Side-chain substitutions in a minibinder against flagellar FliJ

The target was the flagellar FliJ protein from Nitrosomonas.

Target sequence: MSNLTPLKKLLELAQKQSDDSARQLGRLNFHHKEAEKKLNLLLQYRQSYQDRLQNAARNGIGHVEWQNFVTFMNKLDNAISEQKLAVKHTEANCQTGSNTYQSCQRKLNAYSALAQRHQESEKAQQKITEQKTLDEFTANRVARDNRNTTK

Starting binder: MREELKSILEEILREAIEMRAKSEDPELRSELRKFIIEARAAIREVEEGGDVEELAKLTTVITIMHRLAKREFEEEMA

Backbone model:
């Protein structure tokens, strides 16, 4: 029969670990959303820049100016590629954080279930003990009463 | 907020001009020339009172591109 005090301390620790992991997952999700926002901004700028190049080409852009546009476009594409990697890394961090949170939750649920079963078992045993005490008390009173009437 | 965006863009512009003046790589010099044009246009939009939220988005893009150009410049100087 386990003492509830050590189990209660395990529950408190598991709850704290779960809370901490939930907060960390929230921070990781925020960083992922930030990375996605930056990627979207770069993609929008790239589209706007490409439109400007095409308009300049229709209006008779010179060879050197065209090459300057293409060179800058390539550097913009490099920035986009790097940001895609950042999105991937922050997404992987979110998956790791989610796995950690789920592990903390499973541990917490396990300790909670054990504590509940132990508490229900103790309540059932307490009821049995209280009923036995009442039955013994009643039997003793009846035995005393029978002795008193015989006389 | 506009003054902070303008200050950020002006510092980026100064650094881009300095890097271009020092760089001997024709490709990097070409990239910096076009970047300087974009940074000047962004500063003009801040001065003309554009939508602050859209100006912050543009400033973010300019900042990201600046970091890449600066990294390339530092690799050239190494």
């Amino acid at each position: 029969m386990s003492n509830l005090t050590p189990l209660k301390k395990l529950l408190e620790l598991a709850q704290k670990q779960s809370d901490d992991s939930a907060r960390q997952l929230g921070r990781l999700n925020f960083h992922h959303k930030e990375a996605e926002k930056k990627l979207n901004l770069l993609l929008q700028y790239r589209q706007s820049y490409q439109d400007r190049l095409q308009n300049a080409a229709r209006n008779g852009i010179g060879h050197v100016e065209w090459q300057n546009f293409v060179t800058f476009m390539n550097k913009l594409d490099n920035a986009i590629s790097e940001q895609k990697l950042a999105v991937k890394h922050t997404e992987a961090n979110c998956q790791t954080g989610s796995n950690t949170y789920q592990s903390c939750q499973r541990k917490l649920n396990a300790y909670s279930a054990l504590a509940q079963r132990h508490q229900e078992s103790e309540k059932a045993q307490q009821k049995i003990t209280e009923q036995k005490t009442l039955d013994e008390f009643t039997a003793n009173r009846v035995a005393r009463d029978n002795r008193n009437t015989t006389k | 907020m506009r003054e902070e965006l303008k200050s950020i863009l002006e510092e980026i512009l100064r650094e881009a001009i300095e890097m271009r003046a020092k760089s001997e790589d024709p490709e990097l010099r070409s990239e910096l020339r076009k970047f300087i044009i974009e940074a000047r246009a962004a500063i003009r939009e801040v001065e003309e009172g554009g939508d602050v939220e859209e100006l912050a988005k543009l400033t973010t893009v300019i900042t990201i591109m600046h970091r890449l150009a600066k990294r390339e410049f530092e690799e050239e100087m190494a």

All structures and binding effects described here were predicted by computation, and none was measured.

1. The binder received aspartate in place of Glu38 and serine in place of Ile64. Glu38 had hydrogen-bonded to target Tyr45 and formed a salt bridge with Arg52, while Ile64 lay against target Lys38 and Leu42. Predicted affinity fell sharply relative to the starting binder, which remained the parent sequence. No reliable complex emerged, perhaps because small, polar serine left a nonpolar surface uncovered.

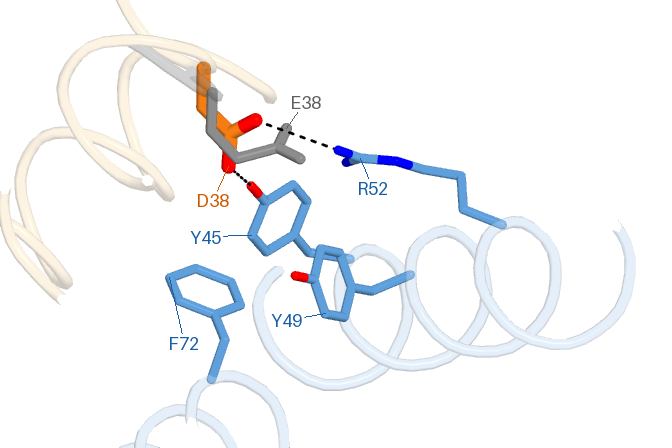
Aspartate (orange) in place of binder Glu38 (gray), with target Tyr45, Tyr49, Arg52 and Phe72 (blue). The close-ups each come from a single predicted structure, whose polar contacts are dashed; the text follows the consensus of the predictions, so the two can differ.

2. This trial put serine in place of Glu27, valine in place of Leu58 and tyrosine in place of Val61. On the target, Glu27 had paired with Lys75, Leu58 had touched Tyr45, and Val61 had touched Leu41 and Tyr45. The variant was predicted to bind far worse and could not be placed reliably. A tyrosine ring may have been too large for the space valine filled.

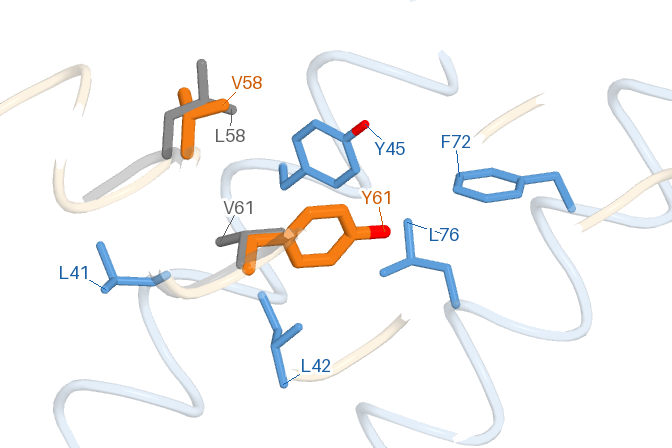
Tyrosine in place of Val61 and valine in place of Leu58, overlaid on the parent complex near target Leu41 and Tyr45.

3. Aspartate in place of Glu31 was combined with leucine in place of Lys34 and tyrosine in place of Phe35. Glu31 had rested on target Lys75, Lys34 on target Tyr49, Phe69 and Phe72, and Phe35 on that same Phe72. The set was computed to be highly unfavorable, and no dependable structure showed which substitution mattered.

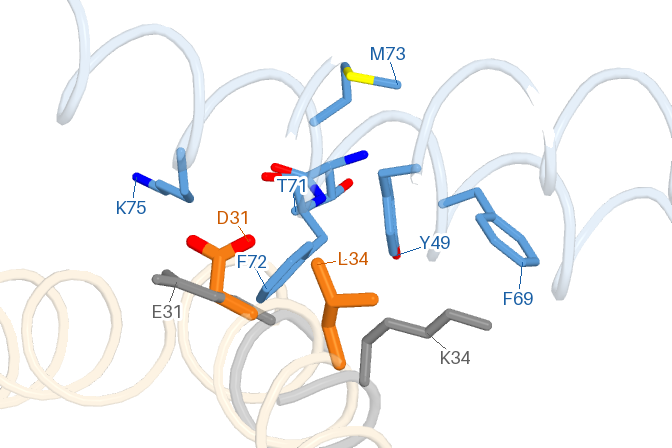
Leucine in place of Lys34 and aspartate in place of Glu31, overlaid on the parent complex near target Tyr49, Phe72 and Lys75.

4. Tyrosine in place of Phe35 recurred, with serine in place of Arg33 and glutamine in place of Met65. Arg33 had only grazed target Asn68, whereas Met65 had shared target Phe72 with Phe35 and also reached target Lys75 and Leu76. The substitutions were predicted to impair binding severely, leaving the arrangement uncertain. Polar groups may have been costly to bury beside the target's Phe72 ring.

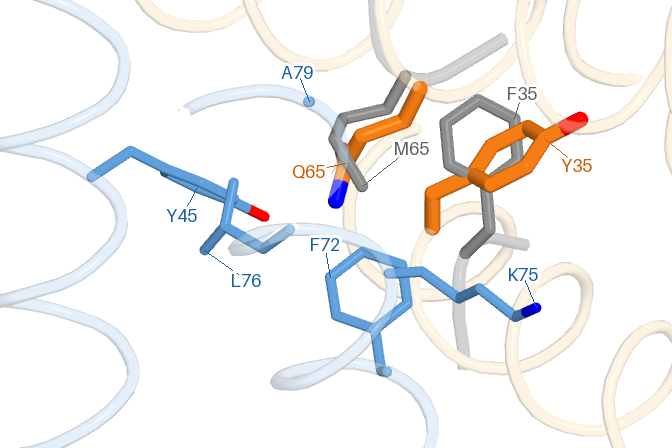
Glutamine in place of Met65 and tyrosine in place of Phe35, overlaid on the parent complex near target Phe72, Lys75 and Leu76.

5. The binder's third helix took phenylalanine in place of Val61 and tryptophan in place of Ile64. Together the old residues had covered target Lys38, Leu41, Leu42 and Tyr45. The pair was predicted to destabilize the complex greatly. No binding mode was well defined, plausibly because the rings held the helices apart.

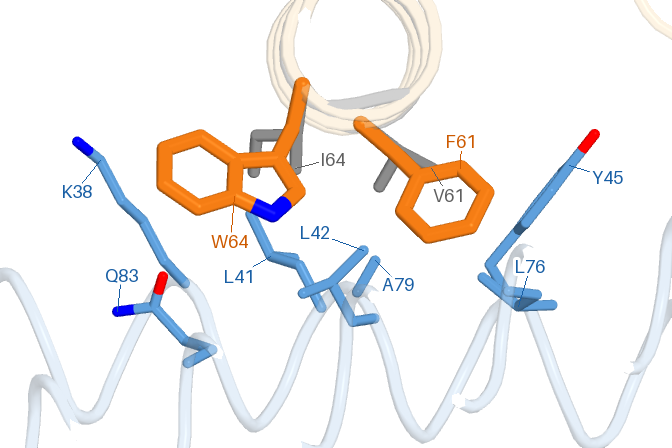
Tryptophan in place of Ile64 and phenylalanine in place of Val61, overlaid on the parent complex near target Leu41, Leu42 and Tyr45.

6. Serine in place of Arg33 accompanied glutamine in place of Glu38 and valine in place of Leu68. Their target partners had been Asn68 (marginally), Tyr45 and Arg52, and Ala79, respectively. Predicted affinity fell steeply, with no trustworthy structure. Glutamine can form hydrogen bonds but lacks charge, so loss of the salt bridge to target Arg52 was a likely contributor.

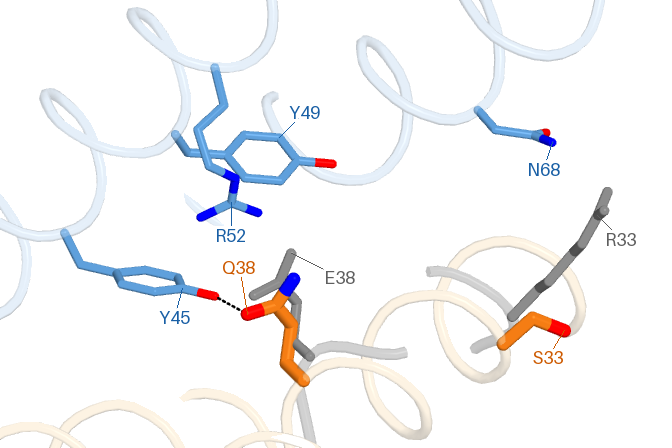
Glutamine in place of Glu38 and serine in place of Arg33, with target Tyr45, Arg52 and Asn68.

7. The second helix received proline in place of Glu31, glutamine in place of Arg33 and aspartate in place of Glu38. The old residues had, in turn, leaned on target Lys75, brushed Asn68, and bonded to Tyr45 and Arg52. The variant was predicted to bind worse. Asp38 kept both bonds and added a hydrogen bond to target Tyr49, Pro31 touched target Thr71, Phe72 and Lys75, and Gln33 had no lasting partner. However, binder Glu27 lost its bridge to target Lys75, and binder Lys34 left target Tyr49. Those losses, or helix strain from proline, may have outweighed the gains.

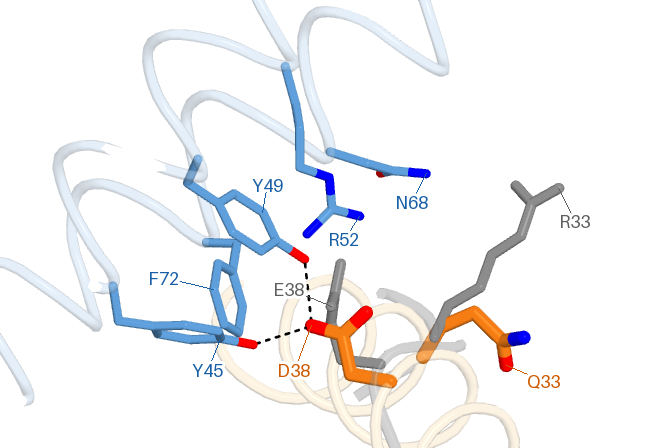
Aspartate in place of Glu38 and glutamine in place of Arg33, with target Tyr45, Tyr49, Arg52 and Asn68.

8. Next came histidine in place of Arg33, leucine in place of Glu38 and tryptophan in place of Lys57. Arg33 had bordered target Asn68, Glu38 had engaged target Tyr45 and Arg52, and Lys57 had lain along target Leu41. The combination was computed to be strongly unfavorable and gave no credible complex. Leucine could make neither of glutamate's polar bonds, which probably contributed.

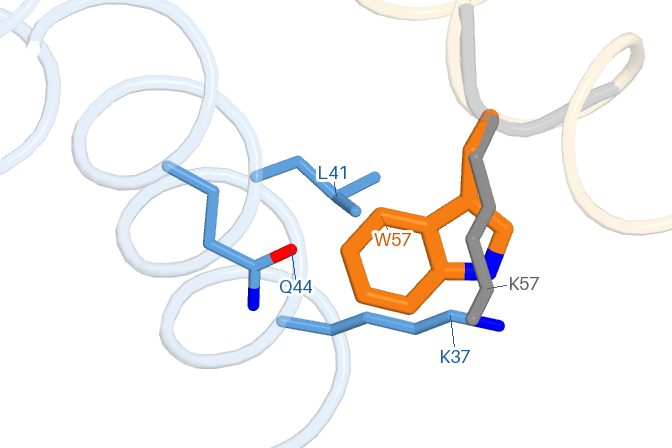
Tryptophan in place of Lys57, overlaid on the parent complex near target Lys37, Leu41 and Gln44.

9. This trial put histidine in place of Glu27, a salt-bridge partner of target Lys75, and leucine in place of Ala69, which had no consistent contact. The variant was predicted to bind better and became the parent sequence. His27 made no lasting contact, but Leu69 settled against target Lys75, which now paired with binder Glu31. Binder Glu38 gained target Phe72, binder Lys34 traded target Phe69 for Asn68, and binder Ser30 lost its hydrogen bond to that asparagine. Leucine may have helped by covering the lysine's hydrocarbon stem, although it was not tested alone.

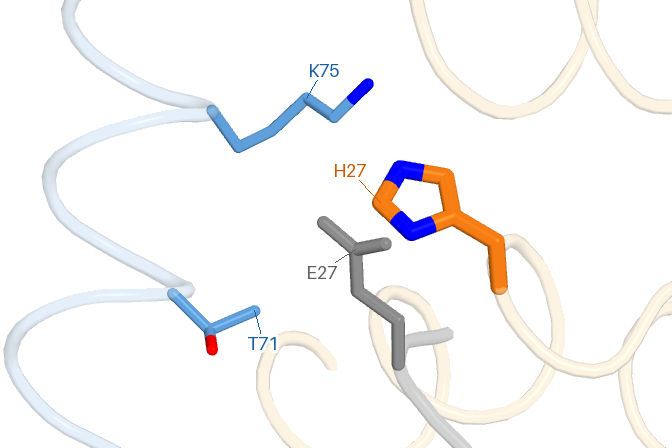
Histidine in place of Glu27, with target Thr71 and Lys75.

10. Leucine in place of Arg33, at the edge of target Asn68, came with valine in place of Ile64, which had contacted target Lys38 and Leu42. The pair was predicted to impair binding greatly, and the binder's position was unresolved. Since Arg33 made so little contact, position 64 may have been sensitive to losing even one carbon.

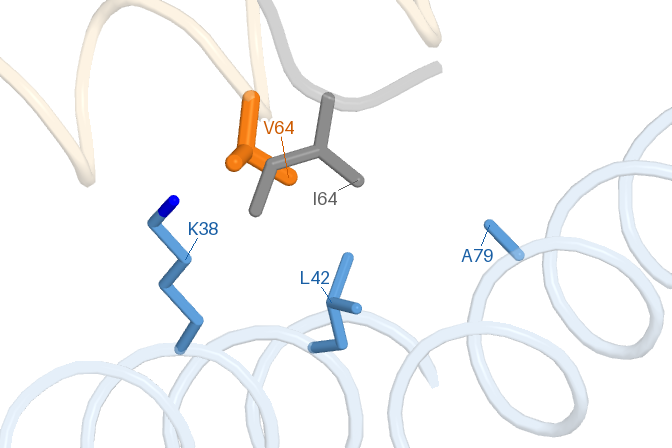
Valine in place of Ile64, with target Lys38, Leu42 and Ala79.

11. The substitutions were glutamate in place of His27, alanine in place of Glu31 and leucine in place of Phe35. His27 had lacked a regular partner, Glu31 had formed a salt bridge with target Lys75, and Phe35 had pressed on target Phe72. Predicted affinity rose greatly, and this became the parent sequence. Glu27 met target Thr71, Ala31 stayed against target Lys75, and Leu35 only skimmed target Phe72, which binder Glu38 no longer touched. Binder Ser30 regained its bond to target Asn68, and binder Glu72 lay against Lys75. Smaller residues at 31 and 35 possibly let the helix seat better, but the contacts did not readily explain so large a gain.

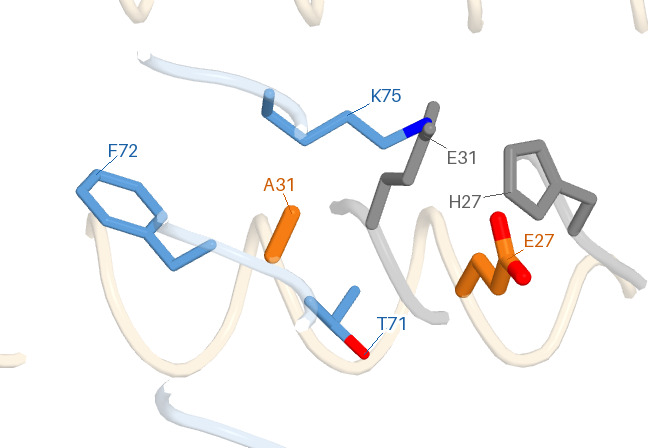
Alanine in place of Glu31 and glutamate in place of His27, with target Thr71, Phe72 and Lys75.

12. Serine was put in place of both Lys34 and Thr60. Lys34 had spanned target Tyr49, Phe69 and Phe72 near the like charge of Arg52, and Thr60 had touched target Leu41. Predicted affinity was about unchanged, and the parent sequence was kept. Ser34 retained only target Phe72, and Ser60 scarcely reached Leu41. Relief of charge repulsion may have offset the lost packing.

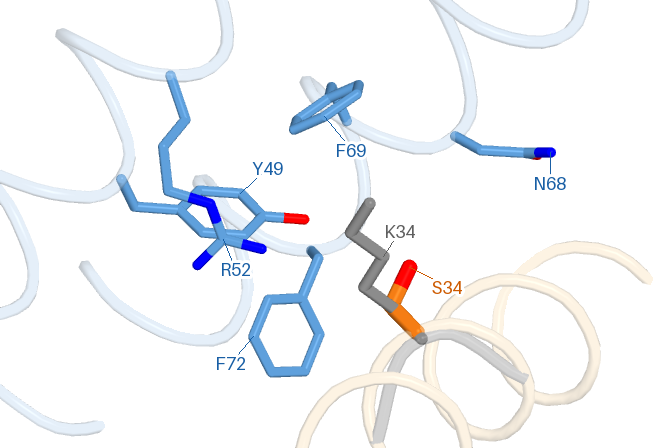
Serine in place of Lys34, with target Tyr49, Arg52, Phe69 and Phe72.

13. Glutamine in place of Arg33, which had grazed target Asn68, was paired with tryptophan in place of Val61, which had sat against target Leu41 and Tyr45. The variant was predicted to bind much worse, with no convincing arrangement. As in trials 2 and 5, crowding by a ring at position 61 was the likely cause.

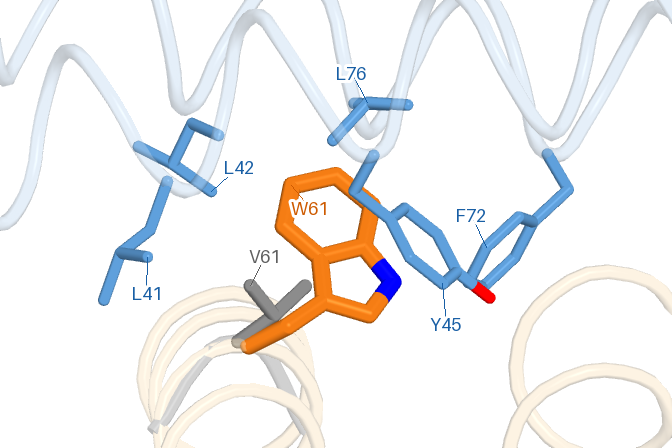
Tryptophan in place of Val61, overlaid on the parent complex near target Leu41, Leu42 and Tyr45.

14. The binder took proline in place of Lys57, a neighbor of target Leu41, and arginine in place of Leu68, which had covered target Asn78 and Ala79. These were predicted to destabilize the complex severely. The binder shifted, with Pro57 just reaching target Val70 and Arg68 finding no stable partner. Proline may have distorted the helix, or a long, charged side chain may have suited the alanine surface poorly.

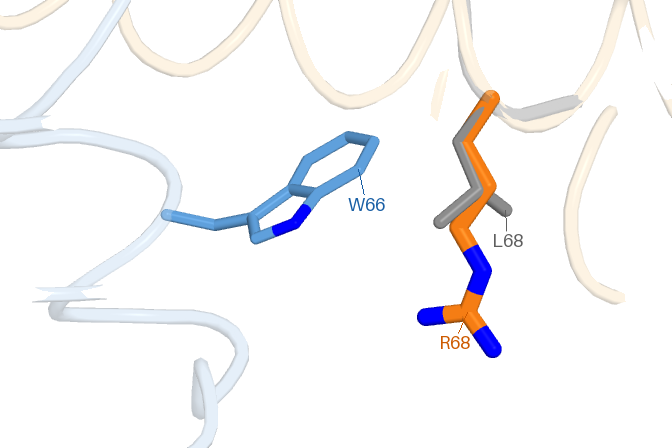
Arginine in place of Leu68, with the parent binder overlaid on the variant and target Trp66 drawn.

15. Methionine in place of Arg33 came with proline in place of Ile37 and valine in place of Leu68. Arg33 had brushed target Asn68, Ile37 had made no regular contact, and Leu68 had rested on target Asn78 and Ala79. The set was computed to be roughly neutral and was not carried forward. Met33 and Pro37 stayed peripheral, and Val68 only grazed target Ala79 and Glu82. Other contacts may have compensated: binder Glu27 left target Thr71 to pair with Lys75, while binder Ser30 and Ala31 reached target Thr71 and Phe72, respectively.

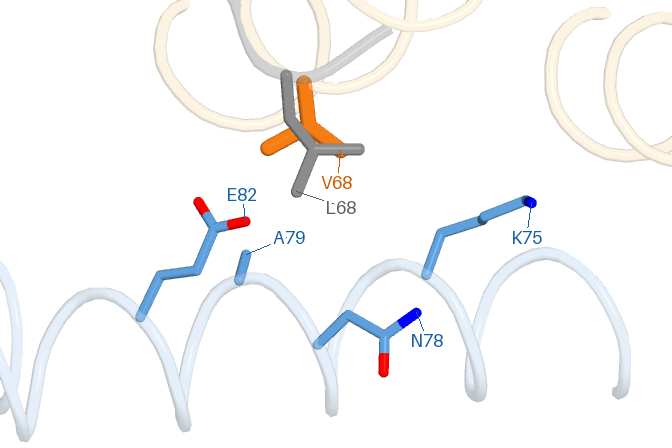
Valine in place of Leu68, with target Asn78, Ala79 and Glu82.

16. This trial put lysine in place of Ala31, which had touched target Lys75, and phenylalanine in place of Leu68, which had touched target Asn78 and Ala79. Predicted affinity fell sharply, and no dependable complex resulted. Repulsion between the two lysines and crowding by the ring were both plausible causes.

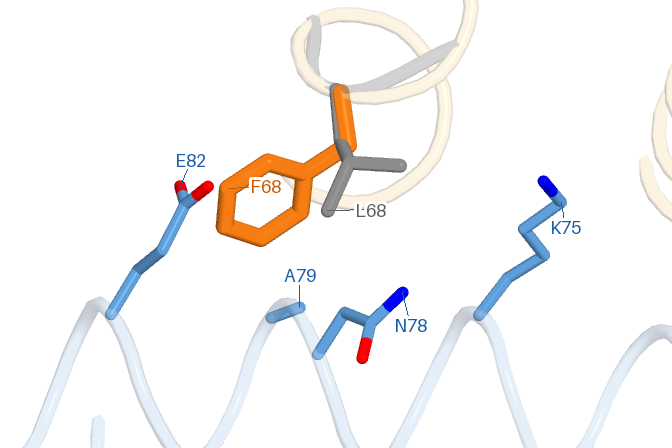
Phenylalanine in place of Leu68, overlaid on the parent complex near target Lys75, Asn78 and Ala79.

17. The same contacts were altered by methionine in place of Ala31 and isoleucine in place of Leu68. The pair was computed to be very unfavorable, leaving the binding mode undefined. Neither substitution added charge, so bulk at 31 or altered branching at 68 may have been responsible.

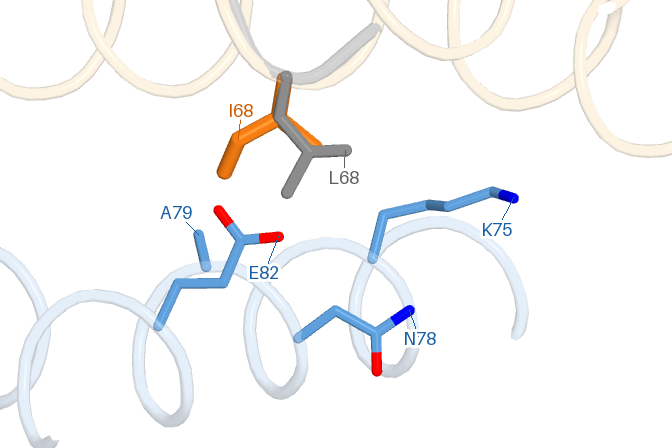
Isoleucine in place of Leu68, overlaid on the parent complex near target Asn78, Ala79 and Glu82.

18. Leucine in place of Ala31 joined asparagine in place of Val61 and phenylalanine in place of Leu69. Ala31 and Leu69 had both contacted target Lys75, and Val61 had met target Leu41 and Tyr45. The variant was predicted to bind far worse and could not be positioned with confidence. Burying a polar amide at 61 was probably costly, and extra bulk around the target lysine may have added to that.

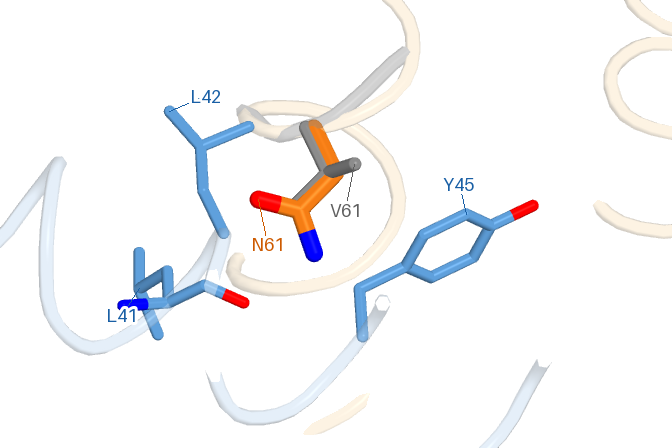
Asparagine in place of Val61, overlaid on the parent complex near target Leu41, Leu42 and Tyr45.

19. The binder received glutamine in place of Glu27, isoleucine in place of Leu69 and phenylalanine in place of Glu72. Glu27 had touched target Thr71, while the other two had lain against target Lys75, Glu72 with a salt bridge. The substitutions were predicted to impair binding greatly. The binder moved: Gln27 brushed target Gln67, Ile69 and Phe72 held no lasting contact, and binder Ala31 and Leu68 left target Lys75 and Asn78, respectively. Losing the packing and charge pairing around Lys75 probably loosened an anchor.

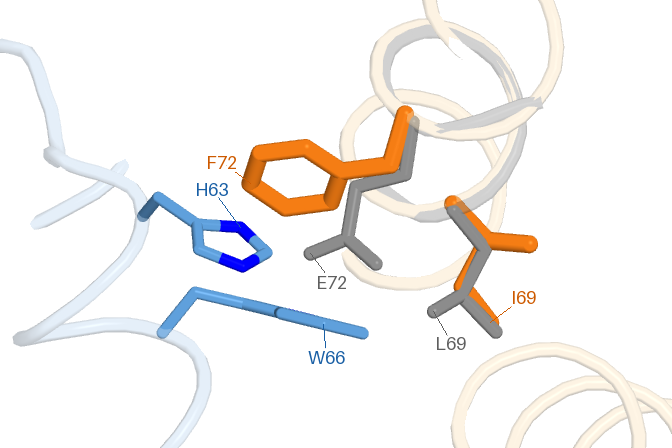
Phenylalanine in place of Glu72 and isoleucine in place of Leu69, with the parent binder overlaid on the variant and target His63 and Trp66 drawn.

The best design overall came from trial 11 and was predicted to bind far better than the start. It carried alanine in place of Glu31, leucine in place of Phe35 and leucine in place of Ala69.

Final sequence: MREELKSILEEILREAIEMRAKSEDPELRSALRKLIIEARAAIREVEEGGDVEELAKLTTVITIMHRLLKREFEEEMA

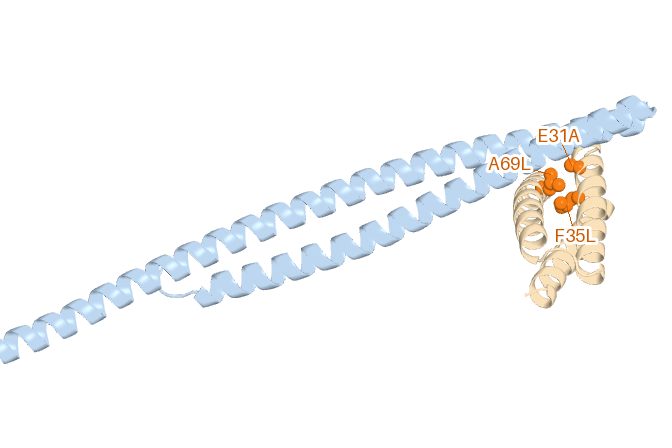
The final complex, with the target pale blue, the binder pale orange and side chains differing from the start as orange spheres.

The predictions favored nonpolar side chains of moderate size along the binder's third helix: Leu58 and Val61 on the target's Leu41 and Tyr45 patch, Ile64 on target Lys38 and Leu42, Met65 on target Phe72, Lys75 and Leu76, and Leu68 on target Asn78 and Ala79. They favored surrounding target Lys75 with a small residue at binder position 31, leucine at 69 and glutamate at 72, with leucine at 35 near target Phe72. The favored polar links ran from binder Glu38 to target Tyr45 and Arg52, from Ser30 to target Asn68, and from Arg71 to target Glu82. Binder positions 34 and 60 tolerated serine.

The predictions disfavored variants with rings or polar groups at binder positions 61 and 64, a shorter side chain at 64, an uncharged residue at 38 or 72, tyrosine at 35, glutamine at 65, or bulky replacements for Ala31 and Leu68. Because substitutions always came in groups, each preference remained an inference.